Biochemist: The target is a DUF11 domain-containing protein from Actinomycetes, possibly just one domain of it: MSATTRYRAAMVVGAAALLMGGPAWALPQPAPHAVAAAPSNSDLEAVRIDPDAAPPGGETSLHAFVANLGPEATNSPLVITVNLPRGTEARDPYFPGDCEASGNHRTVRCEFPAGLKSQRTATAIVPIHLDQNLAPGTVLKGRWAVHSPDDRNQQNNRVEFDIKVEDAPPER

The starting binder is a nanobody: EVKLVESGGGLVQPGGSLRLSCAASGSTFEILDMGWYRQTPGKQRDLVADIDDELDPYYGDSVKGRFTISRDNTKNTVYLQMNSLKPEDTAVYYCYGFLMFSEKYWGQGTQVTVSS

Predicted structure:
């Protein structure tokens, strides 16, 4: 960690501190270049939205919806991690398109760049396929979380969600 | 900080067996997936096998039936039993862990060489 220091400039430090300090000496913290910014003061809320019900062998999607409650924009990337239950797999295409999945496609990681403003949202979209052999009426439980160094409230950054397995619609 | 410590690689004759182990240490209360990738020079890492925290294994096609992955959640340790080894299995094997906060951690790699 002292090797920490691939710096990002400290953007949310008050301008006076930046002006007085210059990068090398004036801040009370030890910090030569946080070219890395100090973490901001954001509150990232994970909002529960359950996927639509789908039959065995059918498809639905998760919308992992993050709101920045503020007061500041994020200075660091945020990461959404989705953990799908047995009996499902994530399927391409994801949003963002570069989300990464585990070998069994039940864990998906999606990263969003810094700069999510107060009172704005980010959403990862993960398509989900349900195994053909699931019993209709089953409720499968998944979870997801958001993480960022900027998030000052850890009480609202995780969500459990349900996927309801339904019967195939009958022929008319 | 998560640290992954691998053991069990080495030299073995074709048809032989090896067992790899990988233990995770550090603050790792939410390790979702653990497993193994392998890499030969000049190529990307290929998934060998992984296993989630519900102990569901997944295998790459080239190792199905020959390799078995298992996991001890109380020790945060994953094991790869490699049987019927072929020269094509020669590679550096990397342990990985996939955590709830999407930090994907890698071991330093262990060489497996299958040759007479």
């Amino acid at each position: 960690m002292s090797a920490t220091t691939r710096y990002r400039a400290a953007m949310v430090v008050g301008a006076a501190a930046l002006l007085m300090g210059g990068p090398a000496w004036a801040l009370p913290q030890p910090a030569p270049h946080a070219v890395a910014a100090a973490p901001s003061n954001s509150d990232l809320e994970a909002v529960r939205i359950d996927p639509d019900a789908a039959p065995p062998g059918g498809e639905t999607s998760l919308h992992a919806f993050v709101a920045n409650l503020g007061p500041e924009a994020t200075n660091s990337p945020l990461v959404i991690t989705v953990n799908l239950p047995r009996g499902t797999e994530a399927r391409d295409p994801y949003f963002p398109g570069d989300c990464e999945a585990s070998g069994n496609h039940r864990t998906v990681r999606c990263e969003f760049p810094a700069g999510l403003k107060s009172q704005r949202t980010a959403t990862a979209i993960v398509p989900i396929h349900l195994d053909q052999n699931l019993a209709p009426g089953t409720v499968l439980k998944g979870r997801w979380a958001v993480h960022s160094p900027d998030d000052r409230n850890q009480q609202n950054n995780r969500v459990e969600f349900d996927i309801k397995v339904e019967d195939a619609p009958p022929e008319r | 900080e998560v640290k992954l410590v691998e053991s069990g690689g080495g030299l073995v004759q074709p048809g032989g067996s090896l067992r790899l182990s990988c233990a995770a240490s550090g603050s790792t209360f939410e390790i979702l997936d653990m497993g193994w990738y392998r890499q030969t020079p000049g190529k990307q890492r290929d998934l060998v096998a992984d296993i989630d925290d519900e102990l569901d294994p997944y295998y790459g096609d080239s190792v199905k039936g020959r390799f078995t992955i298992s996991r001890d959640n109380t020790k945060n340790t994953v094991y790869l039993q490699m049987n019927s080894l072929k020269p094509e299995d020669t590679a550096v094997y990397y342990c990985y862990g996939f955590l709830m906060f999407s930090e994907k951690y890698w071991g330093q790699g262990t060489q497996v060489t299958v040759s007479s």

Where do they meet?

Structural biologist: On target strands bearing Thr81, Asn83, Thr107, Arg109 and His147, and on loops that include Arg86 and the stretch from Glu100 to Arg106. Numbering is sequential along each chain, with no antibody scheme. All structures and changes in binding are computed, and none is confirmed by measurement.

Biochemist: Would the binder be a stronger or a weaker candidate with Asp33 to Tyr, in CDR1?

Structural biologist: Weaker, the prediction says. Asp33 hydrogen-bonds to target Thr107, while the variant has no reliable placement on the target. The ring may be too bulky for this polar spot.

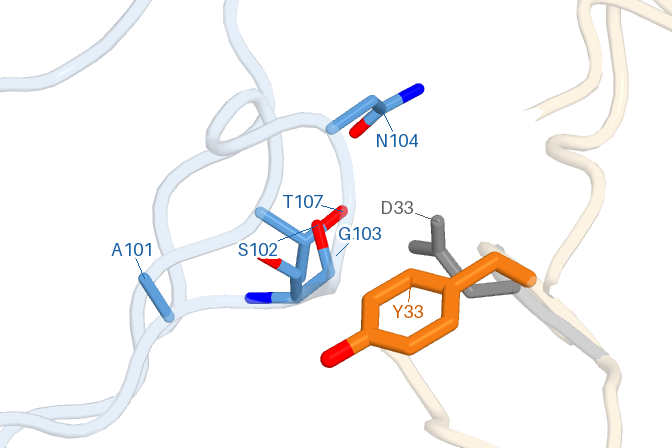
Asp33 to Tyr, overlaid on the earlier pose near target Ser102, Asn104 and Thr107, with the old side chain gray, the new one orange and target residues blue. Only one of the repeated predictions is pictured each time, with dashes for its possible hydrogen bonds; the text counts only contacts that most of the models share.

Biochemist: Does Leu32 to Phe, next door, reduce the binder's hold?

Structural biologist: Yes, the predicted hold is reduced. Leu32 rests against target Asn83, and with Phe no clear binding arrangement emerges. Perhaps a rigid ring needs more room than there is.

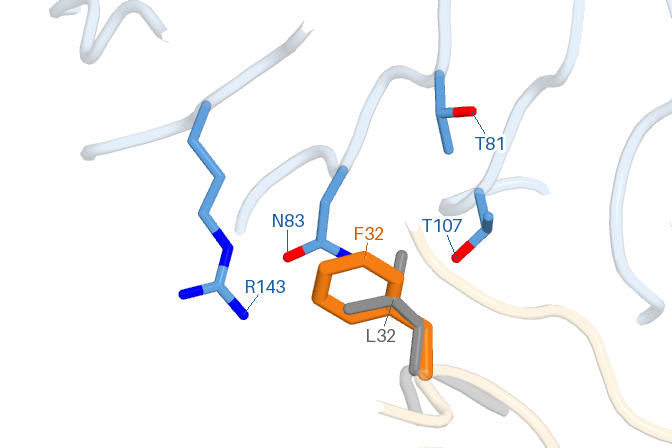
Leu32 to Phe, with target Thr81, Asn83 and Thr107.

Biochemist: How does Tyr58 to Asp, in CDR2, fare against the best design so far?

Structural biologist: Far worse, as modelled. Tyr58 lies against target Gly103 and Asn104, and the variant cannot be docked with confidence. A small, charged Asp probably cannot replace the ring's broad surface.

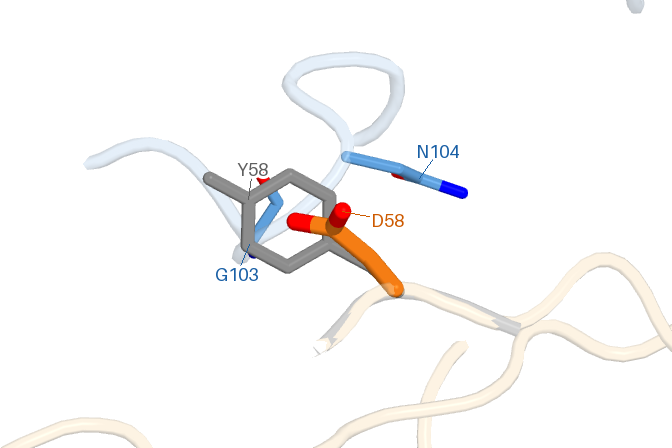
Tyr58 to Asp, overlaid on the earlier pose beside target Gly103 and Asn104.

Biochemist: Is Asp50 to Phe, also in CDR2, stronger or weaker?

Structural biologist: Much weaker, by prediction. Asp50 hydrogen-bonds to the backbone of target Gly103. The Phe side chain cannot make that bond, and the variant's position on the target becomes uncertain.

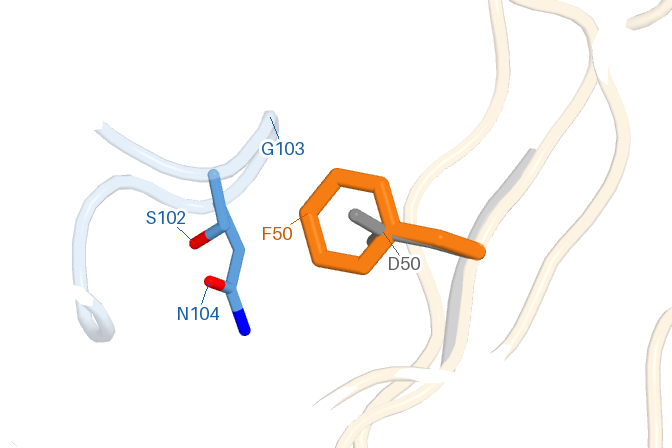
Asp50 to Phe, with target Ser102, Gly103 and Asn104.

Biochemist: Does combining Asp52 to Met in CDR2 with Met100 to Phe in CDR3 loosen the hold?

Structural biologist: Yes, the computed hold drops sharply. Asp52 has a hydrogen bond to target Asn104 and a salt bridge to Arg106, while binder Met100 leans on target Trp144 and Ala145. The variant yields no trustworthy complex. Losing the charge pair is a plausible cause, but either replacement could be responsible.

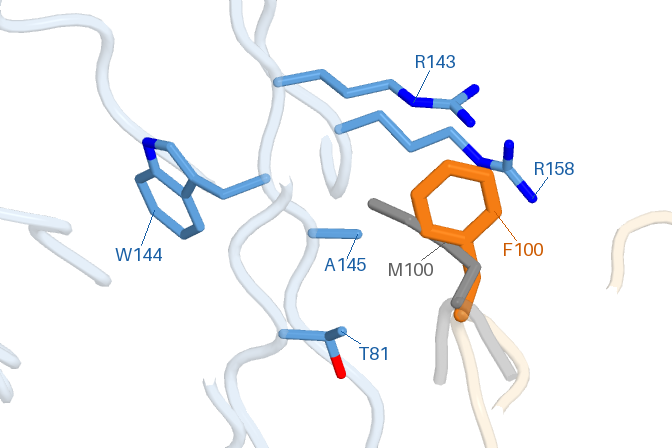
Met100 to Phe, overlaid on the earlier pose near target Trp144 and Ala145.

Biochemist: How does Leu32 to Ser fare?

Structural biologist: About equally in the prediction, so the starting design stays. Ser gives up Leu's contact with target Asn83 and only grazes Thr107. Binder Leu47 and Tyr96 pick up contacts with target Gly103, while binder Glu30 loses its salt bridge to target Arg143. Position 32 apparently need not be large or hydrophobic.

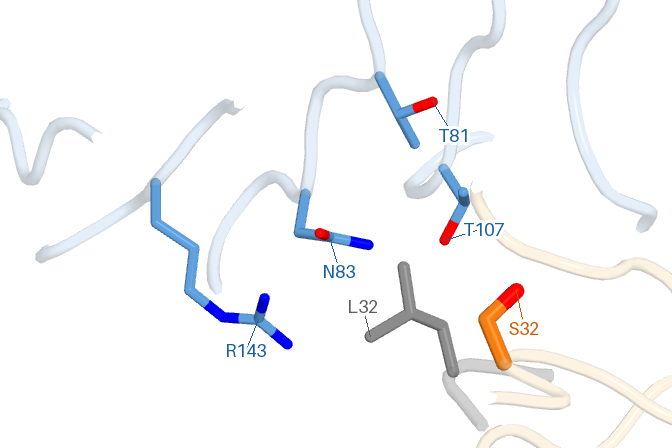
Leu32 to Ser, with target Asn83 and Thr107.

Biochemist: Would Asp33 to Glu be a stronger or a weaker candidate?

Structural biologist: Weaker, the modelling suggests. Where Asp bonds to target Thr107, Glu leaves the complex poorly defined. The charge is unchanged, so the extra length is the likely trouble.

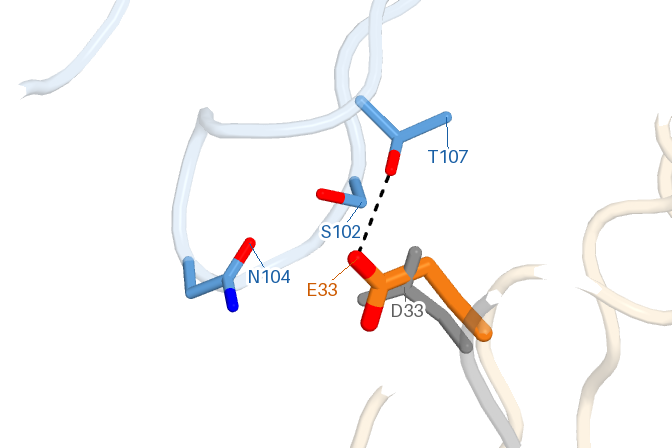
Asp33 to Glu, with target Ser102, Asn104 and Thr107.

Biochemist: Does Glu103 to Lys, in CDR3, reduce the hold?

Structural biologist: No, the predicted hold becomes firmer, and this is now the best design so far. Glu103 has no consistent target contact, and Lys only brushes target Arg109. Binder Phe29 gains contact with target His147, and binder Leu47 and Tyr96 with target Gly103. The salt bridges from binder Glu30 to target Arg143 and binder Glu54 to target Arg86 are lost. Removing an acid near target Glu100 may help, but the contacts do not clearly explain the gain.

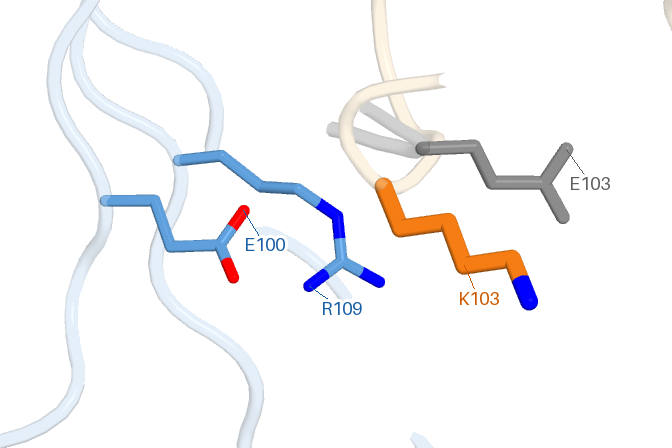
Glu103 to Lys beside target Glu100 and Arg109, with the old binder overlaid on the new pose.

Biochemist: With Lys103 kept, how does Leu32 to Val together with Phe98 to Met, in CDR3, fare?

Structural biologist: Better, as computed, and both replacements carry forward. Leu32 now sits against target Thr107, whereas Val only skims it and Asn83. Phe98 spreads over target Glu100 to Ser102 and Thr107 to Arg109, while Met keeps just Ala101, Ser102 and Thr107.

Binder Phe101 trades a backbone hydrogen bond to target Thr81 for one to Arg109. Binder Phe29 leaves target His147, and binder Asp33 loses a bond to target Ser102. Smaller side chains may let CDR3 settle differently, though neither replacement can take the credit alone.

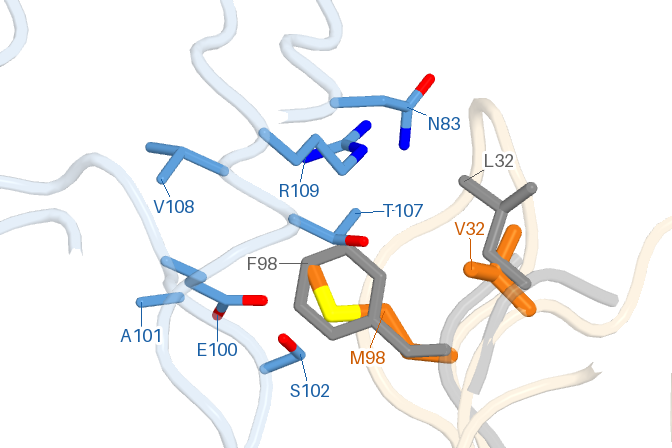
Phe98 to Met and Leu32 to Val, with target Asn83, Ala101, Ser102, Thr107 and Arg109.

Biochemist: Is Asp50 to Lys stronger or weaker than that design?

Structural biologist: It is expected to be far weaker. Here Asp50 hydrogen-bonds to the backbone of target Gly103 and Asn104, and the variant finds no dependable fit. Lys is long and cannot accept hydrogen bonds from backbone amides, which is probably Asp's role.

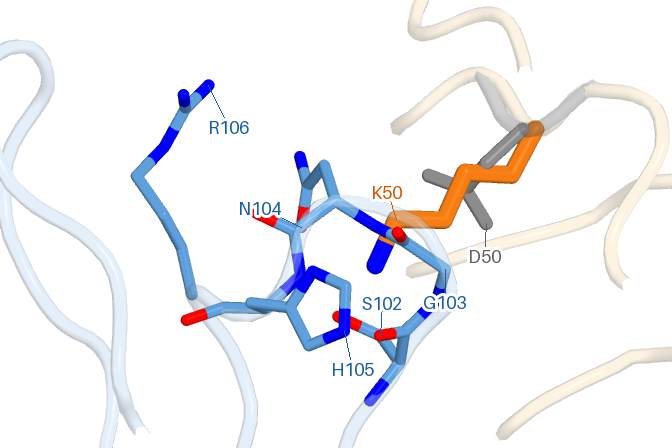
Asp50 to Lys, overlaid on the earlier pose along target Ser102 to Arg106.

Biochemist: Does Val32 to Leu with Lys103 to Gly reduce the hold?

Structural biologist: No, the predicted hold is about the same, so Val32 and Lys103 remain. Leu regains fuller contact with target Thr107, and Gly, like Lys, hardly reaches target Glu100 and Arg109. The contacts of binder Phe29 with target His147 and binder Asp33 with target Ser102 return, and binder Asp50 nestles against target Asn104. Unless the replacements offset each other, neither Val nor the positive charge seems essential.

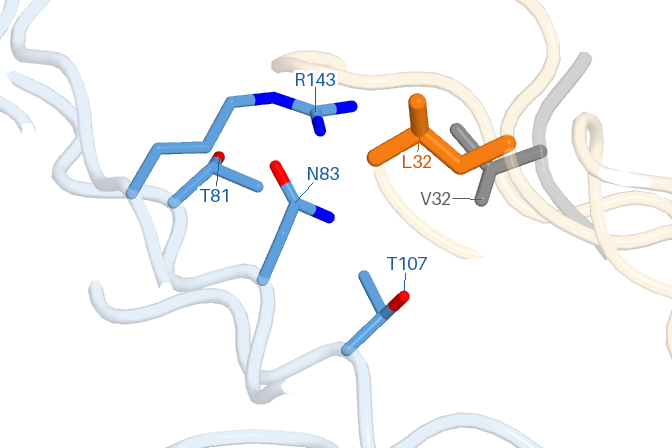
Val32 to Leu, with target Asn83 and Thr107.

Biochemist: How does Met98 to Glu fare?

Structural biologist: Far worse in the calculation. Met98 fits against target Ala101, Ser102 and Thr107, and with Glu no convincing complex appears. Burying a charge on that uncharged patch, near target Glu100, is probably costly.

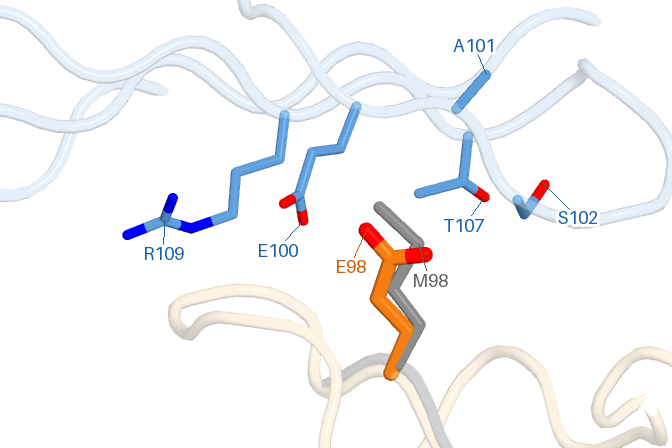
Met98 to Glu, overlaid on the earlier pose near target Glu100, Ala101, Ser102 and Thr107.

Biochemist: Would Asp33 to Asn be stronger or weaker?

Structural biologist: Stronger, by prediction, and it becomes the best design so far. Asp33 touches target Ser102 and hydrogen-bonds to Thr107. Asn keeps both contacts and adds hydrogen bonds to Ser102 and Asn104, while binder Asp50 also closes in on target Asn104. The amide can donate as well as accept hydrogen bonds, and it probably fits because, unlike Glu or Tyr, it matches Asp in size.

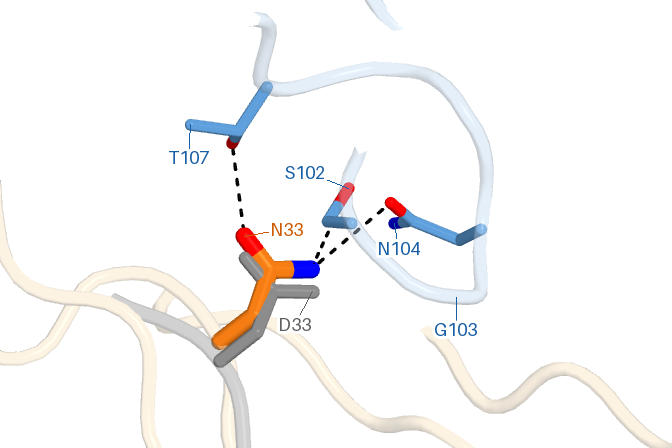
Asp33 to Asn, with target Ser102, Asn104 and Thr107.

Biochemist: With Asn33 in place, does Asp50 to Leu loosen the hold?

Structural biologist: Yes, the modelled hold is greatly reduced. Asp50 lies against target Gly103 and Asn104 and bonds to their backbone, whereas the variant has no well-defined pose. Leu resembles Asp in shape, so the missing polar group probably matters more than bulk.

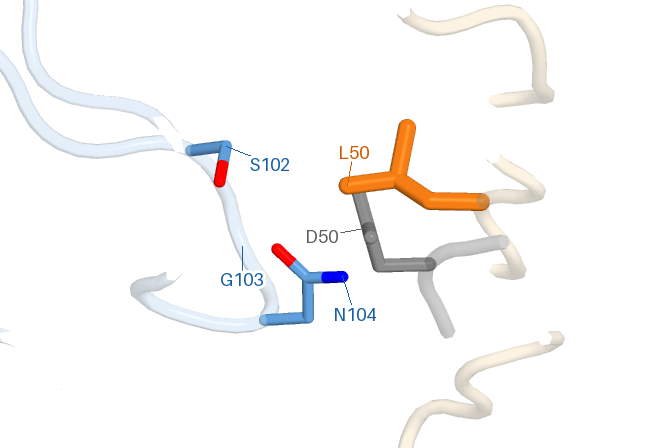
Asp50 to Leu, with target Ser102, Gly103 and Asn104.

Biochemist: How does Asp52 to Leu fare?

Structural biologist: Far worse, as predicted by the modelling. The hydrogen bond to target Asn104 and the salt bridge to Arg106 give way to glancing contacts. These polar partners appear to need the carboxylate, which also fits the earlier variant containing Met52.

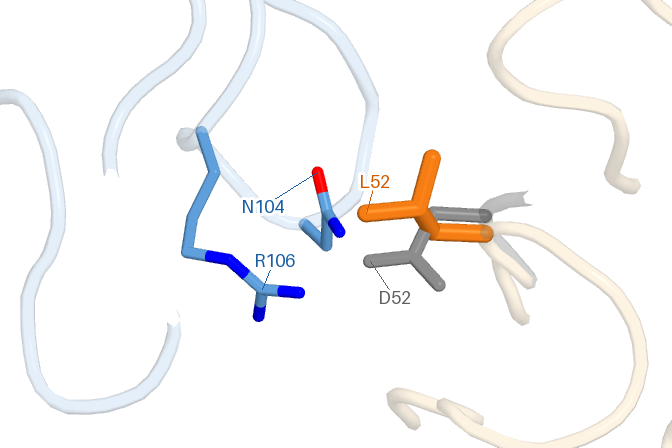
Asp52 to Leu, with target Asn104 and Arg106.

Biochemist: Is Tyr58 to Ile a stronger or a weaker candidate?

Structural biologist: Weaker, the computation suggests. Tyr58 now covers target Gly103, Asn104 and His105, and Ile keeps the first two but misses His105. As with Asp here, a shorter side chain seems unable to match the ring's reach.

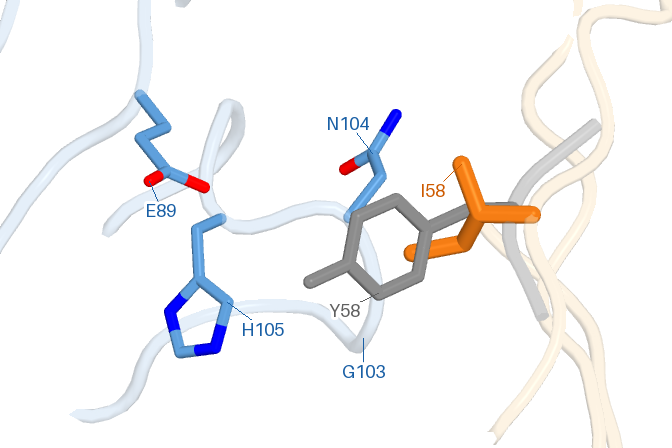
Tyr58 to Ile, with target Gly103, Asn104 and His105.

Biochemist: Which design is best overall?

Structural biologist: The one with Val32, Asn33, Met98 and Lys103. It is predicted to bind far better than the start, with moderate confidence in the interface. Its sequence is: EVKLVESGGGLVQPGGSLRLSCAASGSTFEIVNMGWYRQTPGKQRDLVADIDDELDPYYGDSVKGRFTISRDNTKNTVYLQMNSLKPEDTAVYYCYGMLMFSKKYWGQGTQVTVSS

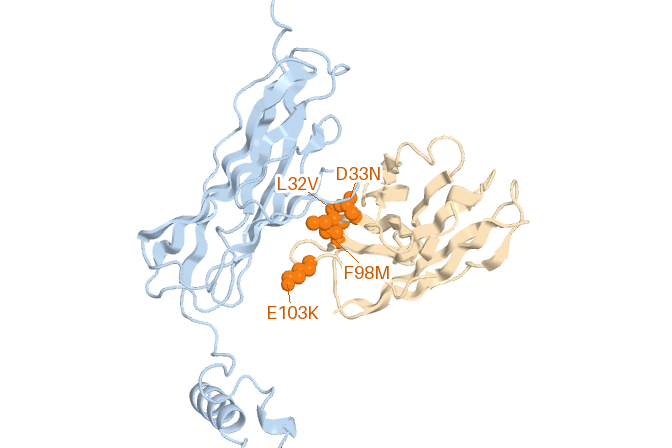
The final complex, with the target pale blue, the binder pale orange and side chains that differ from the start as orange spheres.

Biochemist: So what does this target want from a binder?

Structural biologist: The predictions favor a close polar fit around the target's Ser102 to Thr107 stretch. On the binder, that means Asn33 for hydrogen bonds, Asp50 for the loop's backbone, Asp52 for target Asn104 and Arg106, and Tyr58's ring across the loop. Binder position 98 suits an uncharged side chain such as Met. Binder Asp56 pairs with target Arg86 and Arg106, and binder Phe101 covers strand residues including target Val79 and His147, though no variant tests either.

Binder position 32 tolerates small to medium side chains, and Lys is favored over Glu at 103. The predictions argue against Phe at 32, longer side chains at 33, hydrophobic replacements at 50 or 52, Lys at 50, shortening Tyr58 and an acid at 98.